Fitting a minibinder to a SirA family protein

How do you cover a greasy patch that sits among charged side chains? That is the problem posed by our target, a SirA family protein from Alphaproteobacteria. The site mixes leucines, a valine and a proline with several lysines and an aspartate, so a binder has to bury nonpolar surface without stranding the polar groups beside it. All the structures and binding effects we discuss are predicted by computation, and none has been measured.

Target sequence: MAPDEEQFLDATSLKCPLPVLKAKKTLKMMQEGKTLRVISTDPGSVRDFTHFCETTGNKLIEAVEGDGIFTFRICKGVGV

Starting binder, a helical protein of 78 residues: SPPEEEVEKVEKALAFLDEEDIEELLKIGLRGSMEKIVEMAAKVLGDPEIVKRFKRLKKPKEVKEFFVEIKKKVKEKQ

Computed backbone of the complex, before any changes:
Amino acid sequence: MAPDEEQFLDATSLKCPLPVLKAKKTLKMMQEGKTLRVISTDPGSVRDFTHFCETTGNKLIEAVEGDGIFTFRICKGVGV
Amino acid sequence: SPPEEEVEKVEKALAFLDEEDIEELLKIGLRGSMEKIVEMAAKVLGDPEIVKRFKRLKKPKEVKEFFVEIKKKVKEKQ
Repeated sequence: MAPDEEQFLDATSLKCPLPVLKAKKTLKMMQEGKTLRVISTDPGSVRDFTHFCETTGNKLIEAVEGDGIFTFRICKGVGV
Repeated sequence: SPPEEEVEKVEKALAFLDEEDIEELLKIGLRGSMEKIVEMAAKVLGDPEIVKRFKRLKKPKEVKEFFVEIKKKVKEKQ
């Protein structure tokens, strides 16, 4: 694991679809194969990130919930 | 009149959406999530009809123009 290479986005103050939009903008600046970790408190973000990754070619490698916080790990896909 | 803080939250959310973002959200199928922002805007504007207007829009160009209008109206409330 290489946490220093993982980008982090705190979206806990945002309501859907803003966490996905902010993640999209962050991913645009990242190299392919790098990972973005996003945290959110809006339960709608689970559906949004699942759908976003399925349709854009970014890989949702982790989606977990604990203590009202949803954590997503997204790998930037090729050509995204 | 709506609280100034709520107007500011909605304005910031809308300002975050540019035309490219709107096209992307439509392409990835997050129209339902976009409706949530429109509902927030309807509340601060006191205009529930804009939610119905949004639901009737079919073309990406119409959706982009709709958000240009709503961004302007919410900004004017500040």

Each design is made from, and compared with, the best one so far, which we call the baseline.

1. We begin with G29->S, in the loop between binder helices 2 and 3, where glycine just grazes target H51. The modelled interaction gets weaker. The binder can no longer be placed reliably, perhaps because this turn needs a backbone shape that glycine adopts more easily than serine.

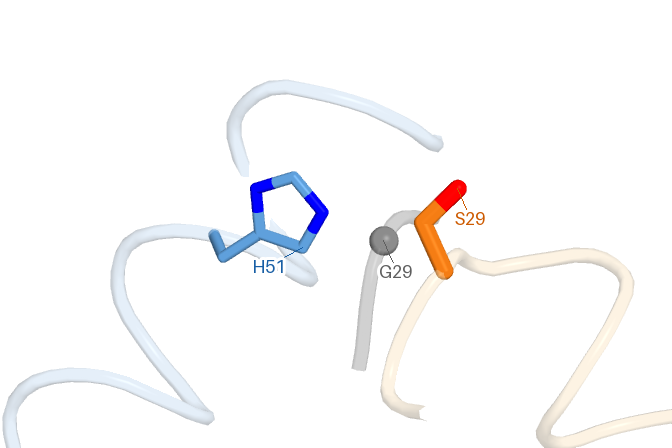
G29->S beside target H51, with the old residue in gray, the new side chain in orange and the target's residues in blue. Only one of the repeated predictions is pictured each time, with dashes for its possible hydrogen bonds; a bond that most other predictions lack is treated as absent in the text.

2. S33->N changes a helix 3 serine that rests against target C16 and P17 and hydrogen bonds to target D48. The result is a weaker predicted interaction, with no dependable pose. Asparagine can also hydrogen bond, but its extra bulk may not fit here.

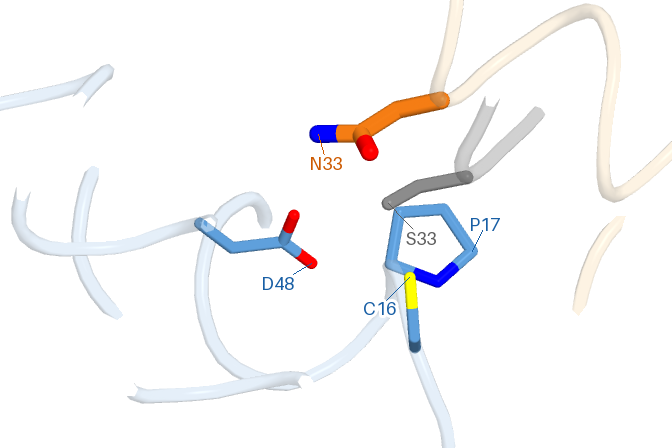
S33->N with target C16, P17 and D48.

3. Now take K27->E/K36->S/I37->V. Binder K27, on helix 2, has no lasting target contact; on helix 3, K36 brushes target C16 and I37 lies against target P17. The modelled interaction is about the same, so we keep the baseline. The new residues have much the same contacts as the old, which may explain this, although binder E24 gains a salt bridge to target K28.

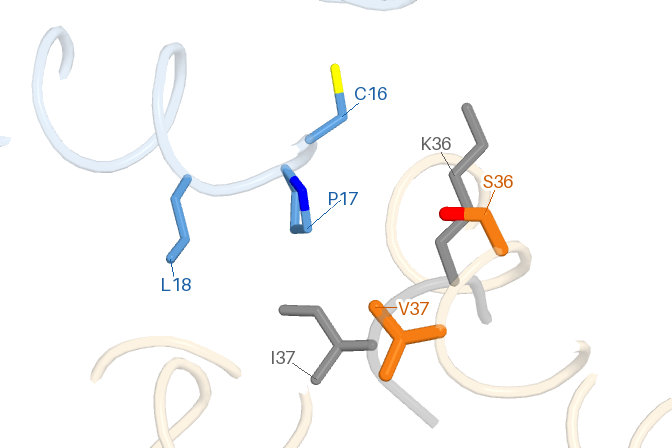
I37->V and K36->S with target C16, P17 and L18.

4. E24->M replaces a helix 2 glutamate that leans on target K24. Predicted strength is essentially unchanged, and the substitution is not kept. Methionine touches target F52 as well as K24, but binder L17 loses target L21 and binder L30 loses target V20. Gains and losses plausibly cancel.

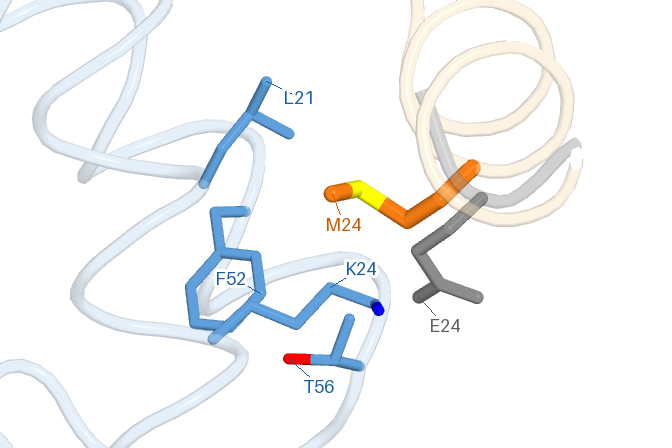
E24->M with target L21, K24, F52 and T56.

5. Next door on helix 2, L25->K alters a leucine that covers target P17 and L21. Here the modelled interaction weakens, and no reliable arrangement emerges. A likely reason is the cost of pressing a charge against nonpolar side chains.

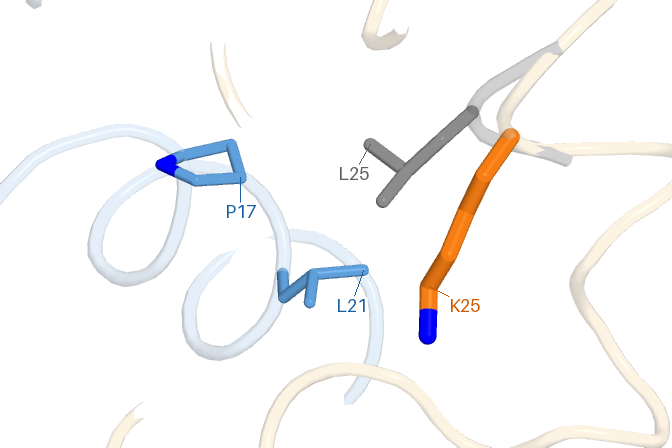
L25->K, laid onto the earlier design's pose, with target P17 and L21.

6. L25->W offers the same target pair, P17 and L21, a large aromatic ring in place of leucine. The predicted interaction is weaker, again without a trustworthy pose. Taken with the lysine result, this suggests that the position needs both nonpolar character and roughly leucine's size.

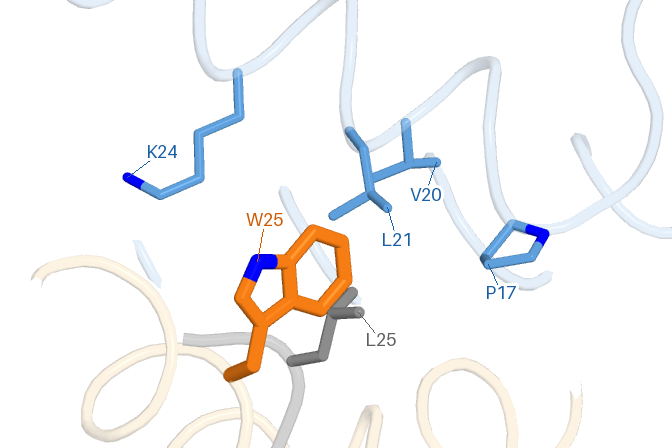
L25->W with target P17, V20, L21 and K24.

7. Consider F16->V/L17->V/K36->F. Binder F16, on helix 1, contacts target L21, K22 and K25, with a backbone hydrogen bond to that last lysine. Binder L17, in the following loop, touches target L21, and binder K36 skims target C16. The modelled interaction gets weaker, and the placement is uncertain. The valines may reach too little of the target, but we cannot separate the three substitutions.

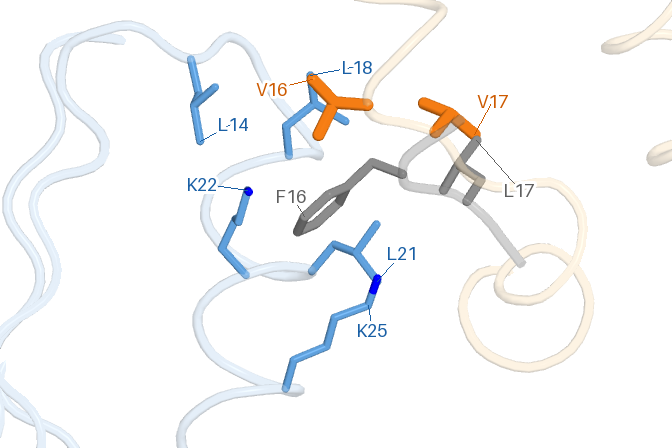
F16->V and L17->V with target L14, L18, L21, K22 and K25.

8. S33->E returns to the serine that sits by target C16 and P17 and hydrogen bonds to target D48. We get a weaker computed interaction and no settled pose. Glutamate may repel the aspartate, though neutral asparagine also fares poorly, so size could be the shared problem.

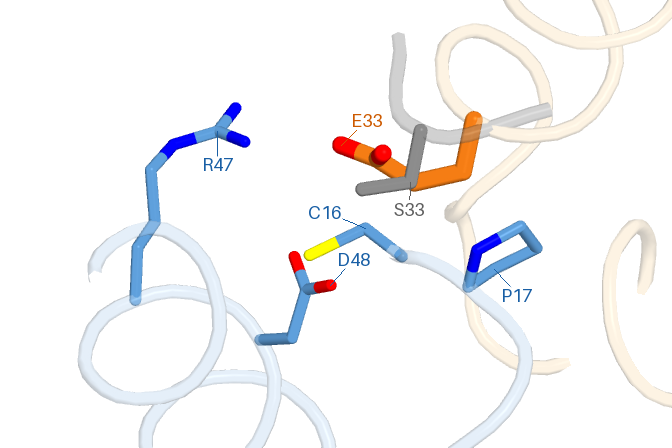
S33->E with target C16, P17, R47 and D48.

9. I37->V, now alone, trims one carbon from a side chain touching target P17. The modelled interaction weakens, leaving the binder's position in doubt. Lost packing could be responsible, yet design 3 tolerates this same valine, so its effect apparently depends on the accompanying substitutions.

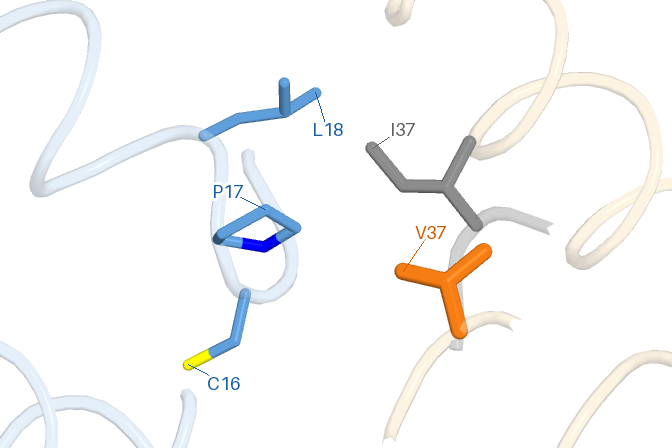
I37->V with target C16, P17 and L18.

10. F16->V/E24->Q/K36->I changes the ring lying on target L21, K22 and K25, the glutamate against target K24, and the lysine near target C16. The predicted interaction comes out weaker, with no pose firm enough to interpret. Valine at binder position 16 is shared with design 7 and suits helices poorly, which makes it a suspect, but neither design isolates it.

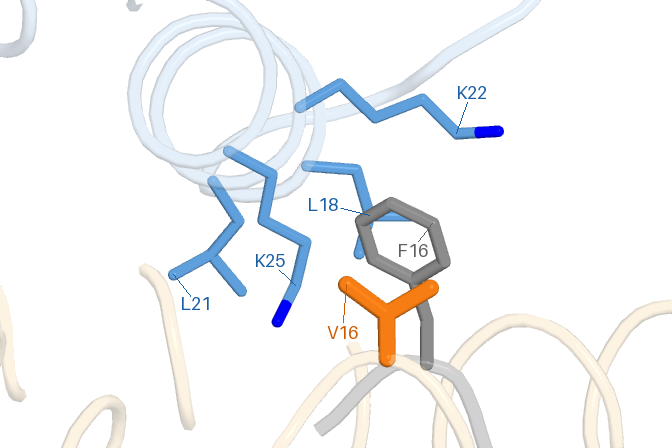
F16->V with target L18, L21, K22 and K25.

11. F16->M swaps that same ring, on target L21, K22 and K25, for a flexible chain. The modelled interaction gets stronger, and this becomes the baseline. Methionine settles against target L14 and L18 instead. Binder I28 gains contact with target K24, and binder G29 a backbone hydrogen bond to target H51, while some contacts go, including the salt bridge from binder E20 to target K28. A long, pliable nonpolar chain probably suits those leucines.

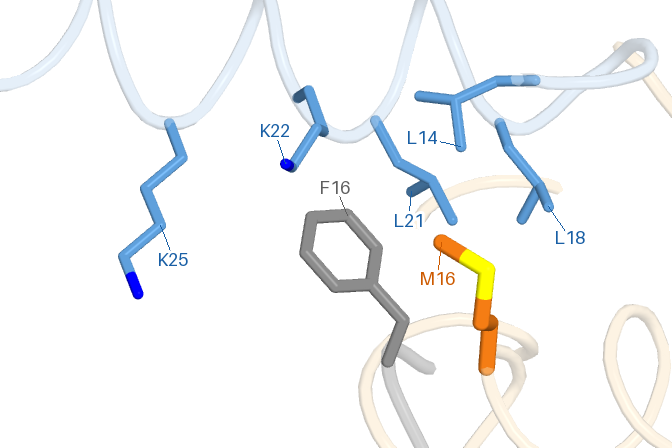
F16->M with target L14, L18, L21, K22 and K25.

12. With binder M16 in place, A13->Q lengthens a helix 1 residue that only just reaches target L18. The predicted interaction becomes much stronger, and we carry the glutamine forward. It lies against target L18 and hydrogen bonds to the backbone of target S13 and K15, which likely anchors the helix. Other contacts rearrange: binder M34 meets target P17, for example, while binder L25 leaves target L21.

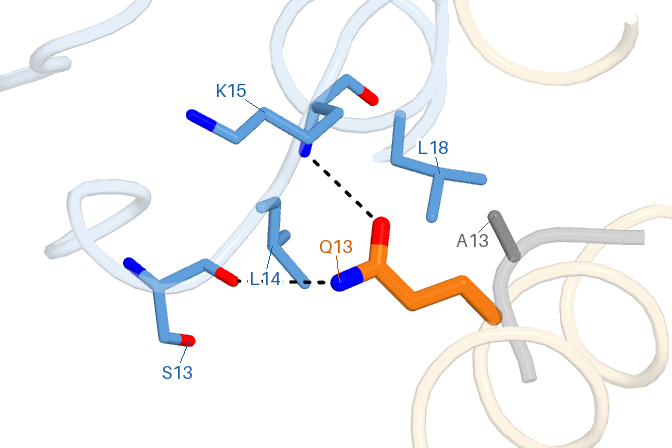
A13->Q with target S13, L14, K15 and L18.

13. L30->W enlarges a helix 3 leucine nestled among target V20, D48 and H51. The modelled interaction is far weaker. The binder shifts, with tryptophan against target C16 and P17 and hydrogen bonded to the cysteine's backbone. Binder Q13 trades its hydrogen bonds to target S13 and K15 for one to the backbone of target T12. The ring seems too big for leucine's place, and the disturbance reaches another helix.

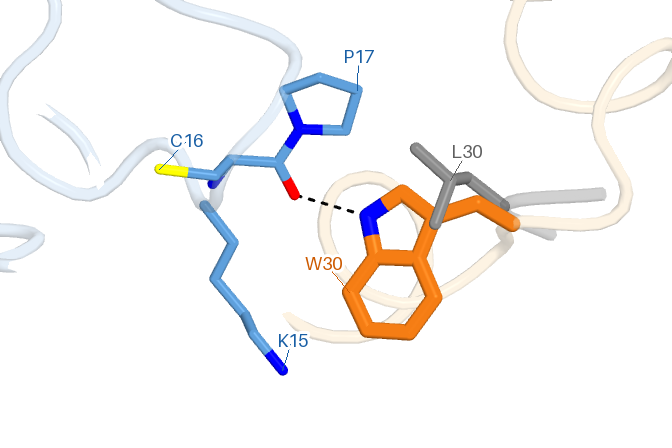
L30->W, with the old binder laid onto the new pose, beside target K15, C16 and P17.

14. In D21->W/K36->R/I37->M, the helix 2 aspartate starts out touching target L21 and forming a salt bridge with target K25; binder K36 and I37 rest on target C16 and P17, respectively. Predicted strength falls sharply. Tryptophan spreads over target L21, K22 and K25 without the salt bridge, arginine approaches the similarly charged target R47, and methionine meets target L18. Either electrostatic change could hurt, though neither is tested alone.

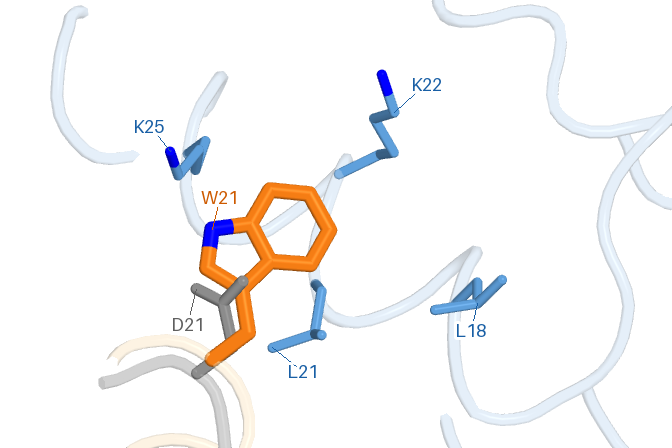
D21->W with target L18, L21, K22 and K25.

15. K12->R/E24->D/M34->F spans three helices. Binder K12 has no persistent partner, binder E24 contacts target K24 and forms a salt bridge with it, and binder M34 touches target P17. The modelled interaction strengthens, so all three enter the baseline. Their partners are unchanged, but binder L17, L25 and I28 regain target L18, L21 and K24, respectively. Closer overall seating may be the reason, though no single substitution can take the credit.

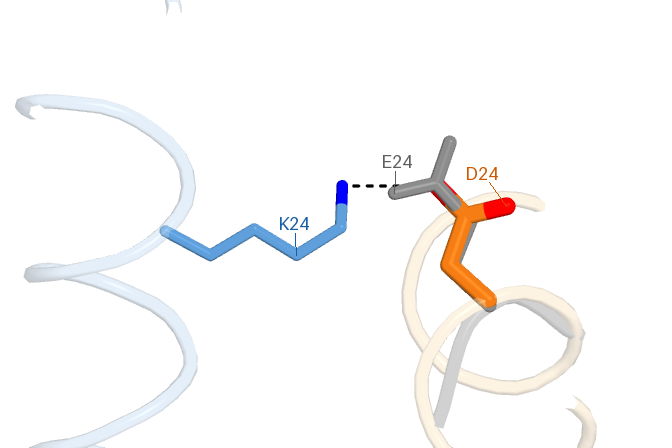
E24->D with target K24.

16. I37->H puts a polar ring where isoleucine now lies against target L18. The predicted interaction gets weaker, and the baseline stands. Histidine touches target K15 as well as L18, so lost contact does not explain the result; it may simply be a poorer partner for leucine.

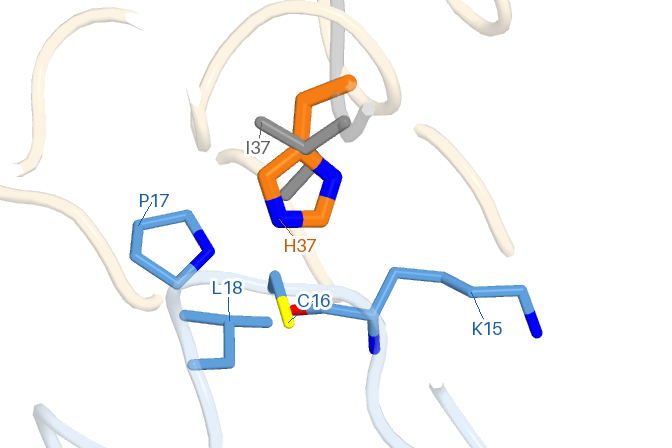
I37->H with target K15, C16, P17 and L18.

The best overall is design 15, carrying K12->R/A13->Q/F16->M/E24->D/M34->F. Its interface is confidently predicted, and its modelled interaction is far stronger than that of the start.

Final sequence: SPPEEEVEKVERQLAMLDEEDIEDLLKIGLRGSFEKIVEMAAKVLGDPEIVKRFKRLKKPKEVKEFFVEIKKKVKEKQ

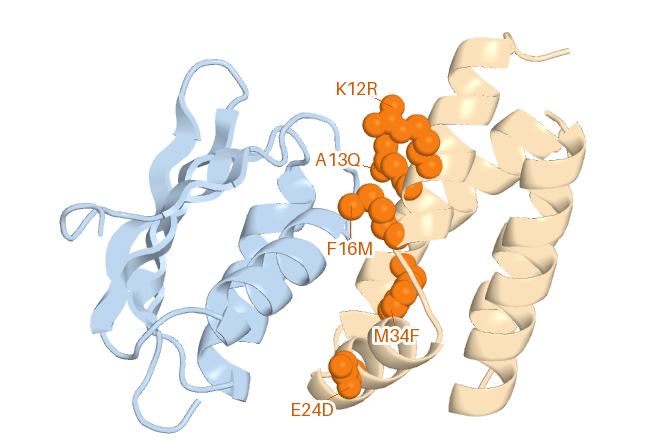
The whole final complex, with the target pale blue, the binder pale orange and the side chains that differ from the start as orange spheres.

So what does this target want? The predictions most clearly favor two features on binder helix 1: glutamine at 13, to hydrogen bond with the backbone of target S13 and K15, and flexible, nonpolar methionine at 16, against target L14 and L18. They also favor keeping medium-sized nonpolar side chains, with binder L25 on target P17 and L21, binder L30 by target V20, and binder I37 on target L18. Binder I28 covers target F52 and its neighbors, though it is never varied. Small residues are preferred at binder G29 and at S33, the partner of target D48.

The favored design also pairs binder D21 and D24 with target K25 and K24 and sets binder F34 on target P17. Their individual value is less certain, and an uncharged methionine at binder position 24 is tolerated in the starting design. The predictions argue against tryptophan at binder positions 25 and 30, lysine at 25, longer side chains at 33 and histidine at 37. More tentatively, they discourage giving up the salt bridge to target K25 or bringing a positive charge close to target R47.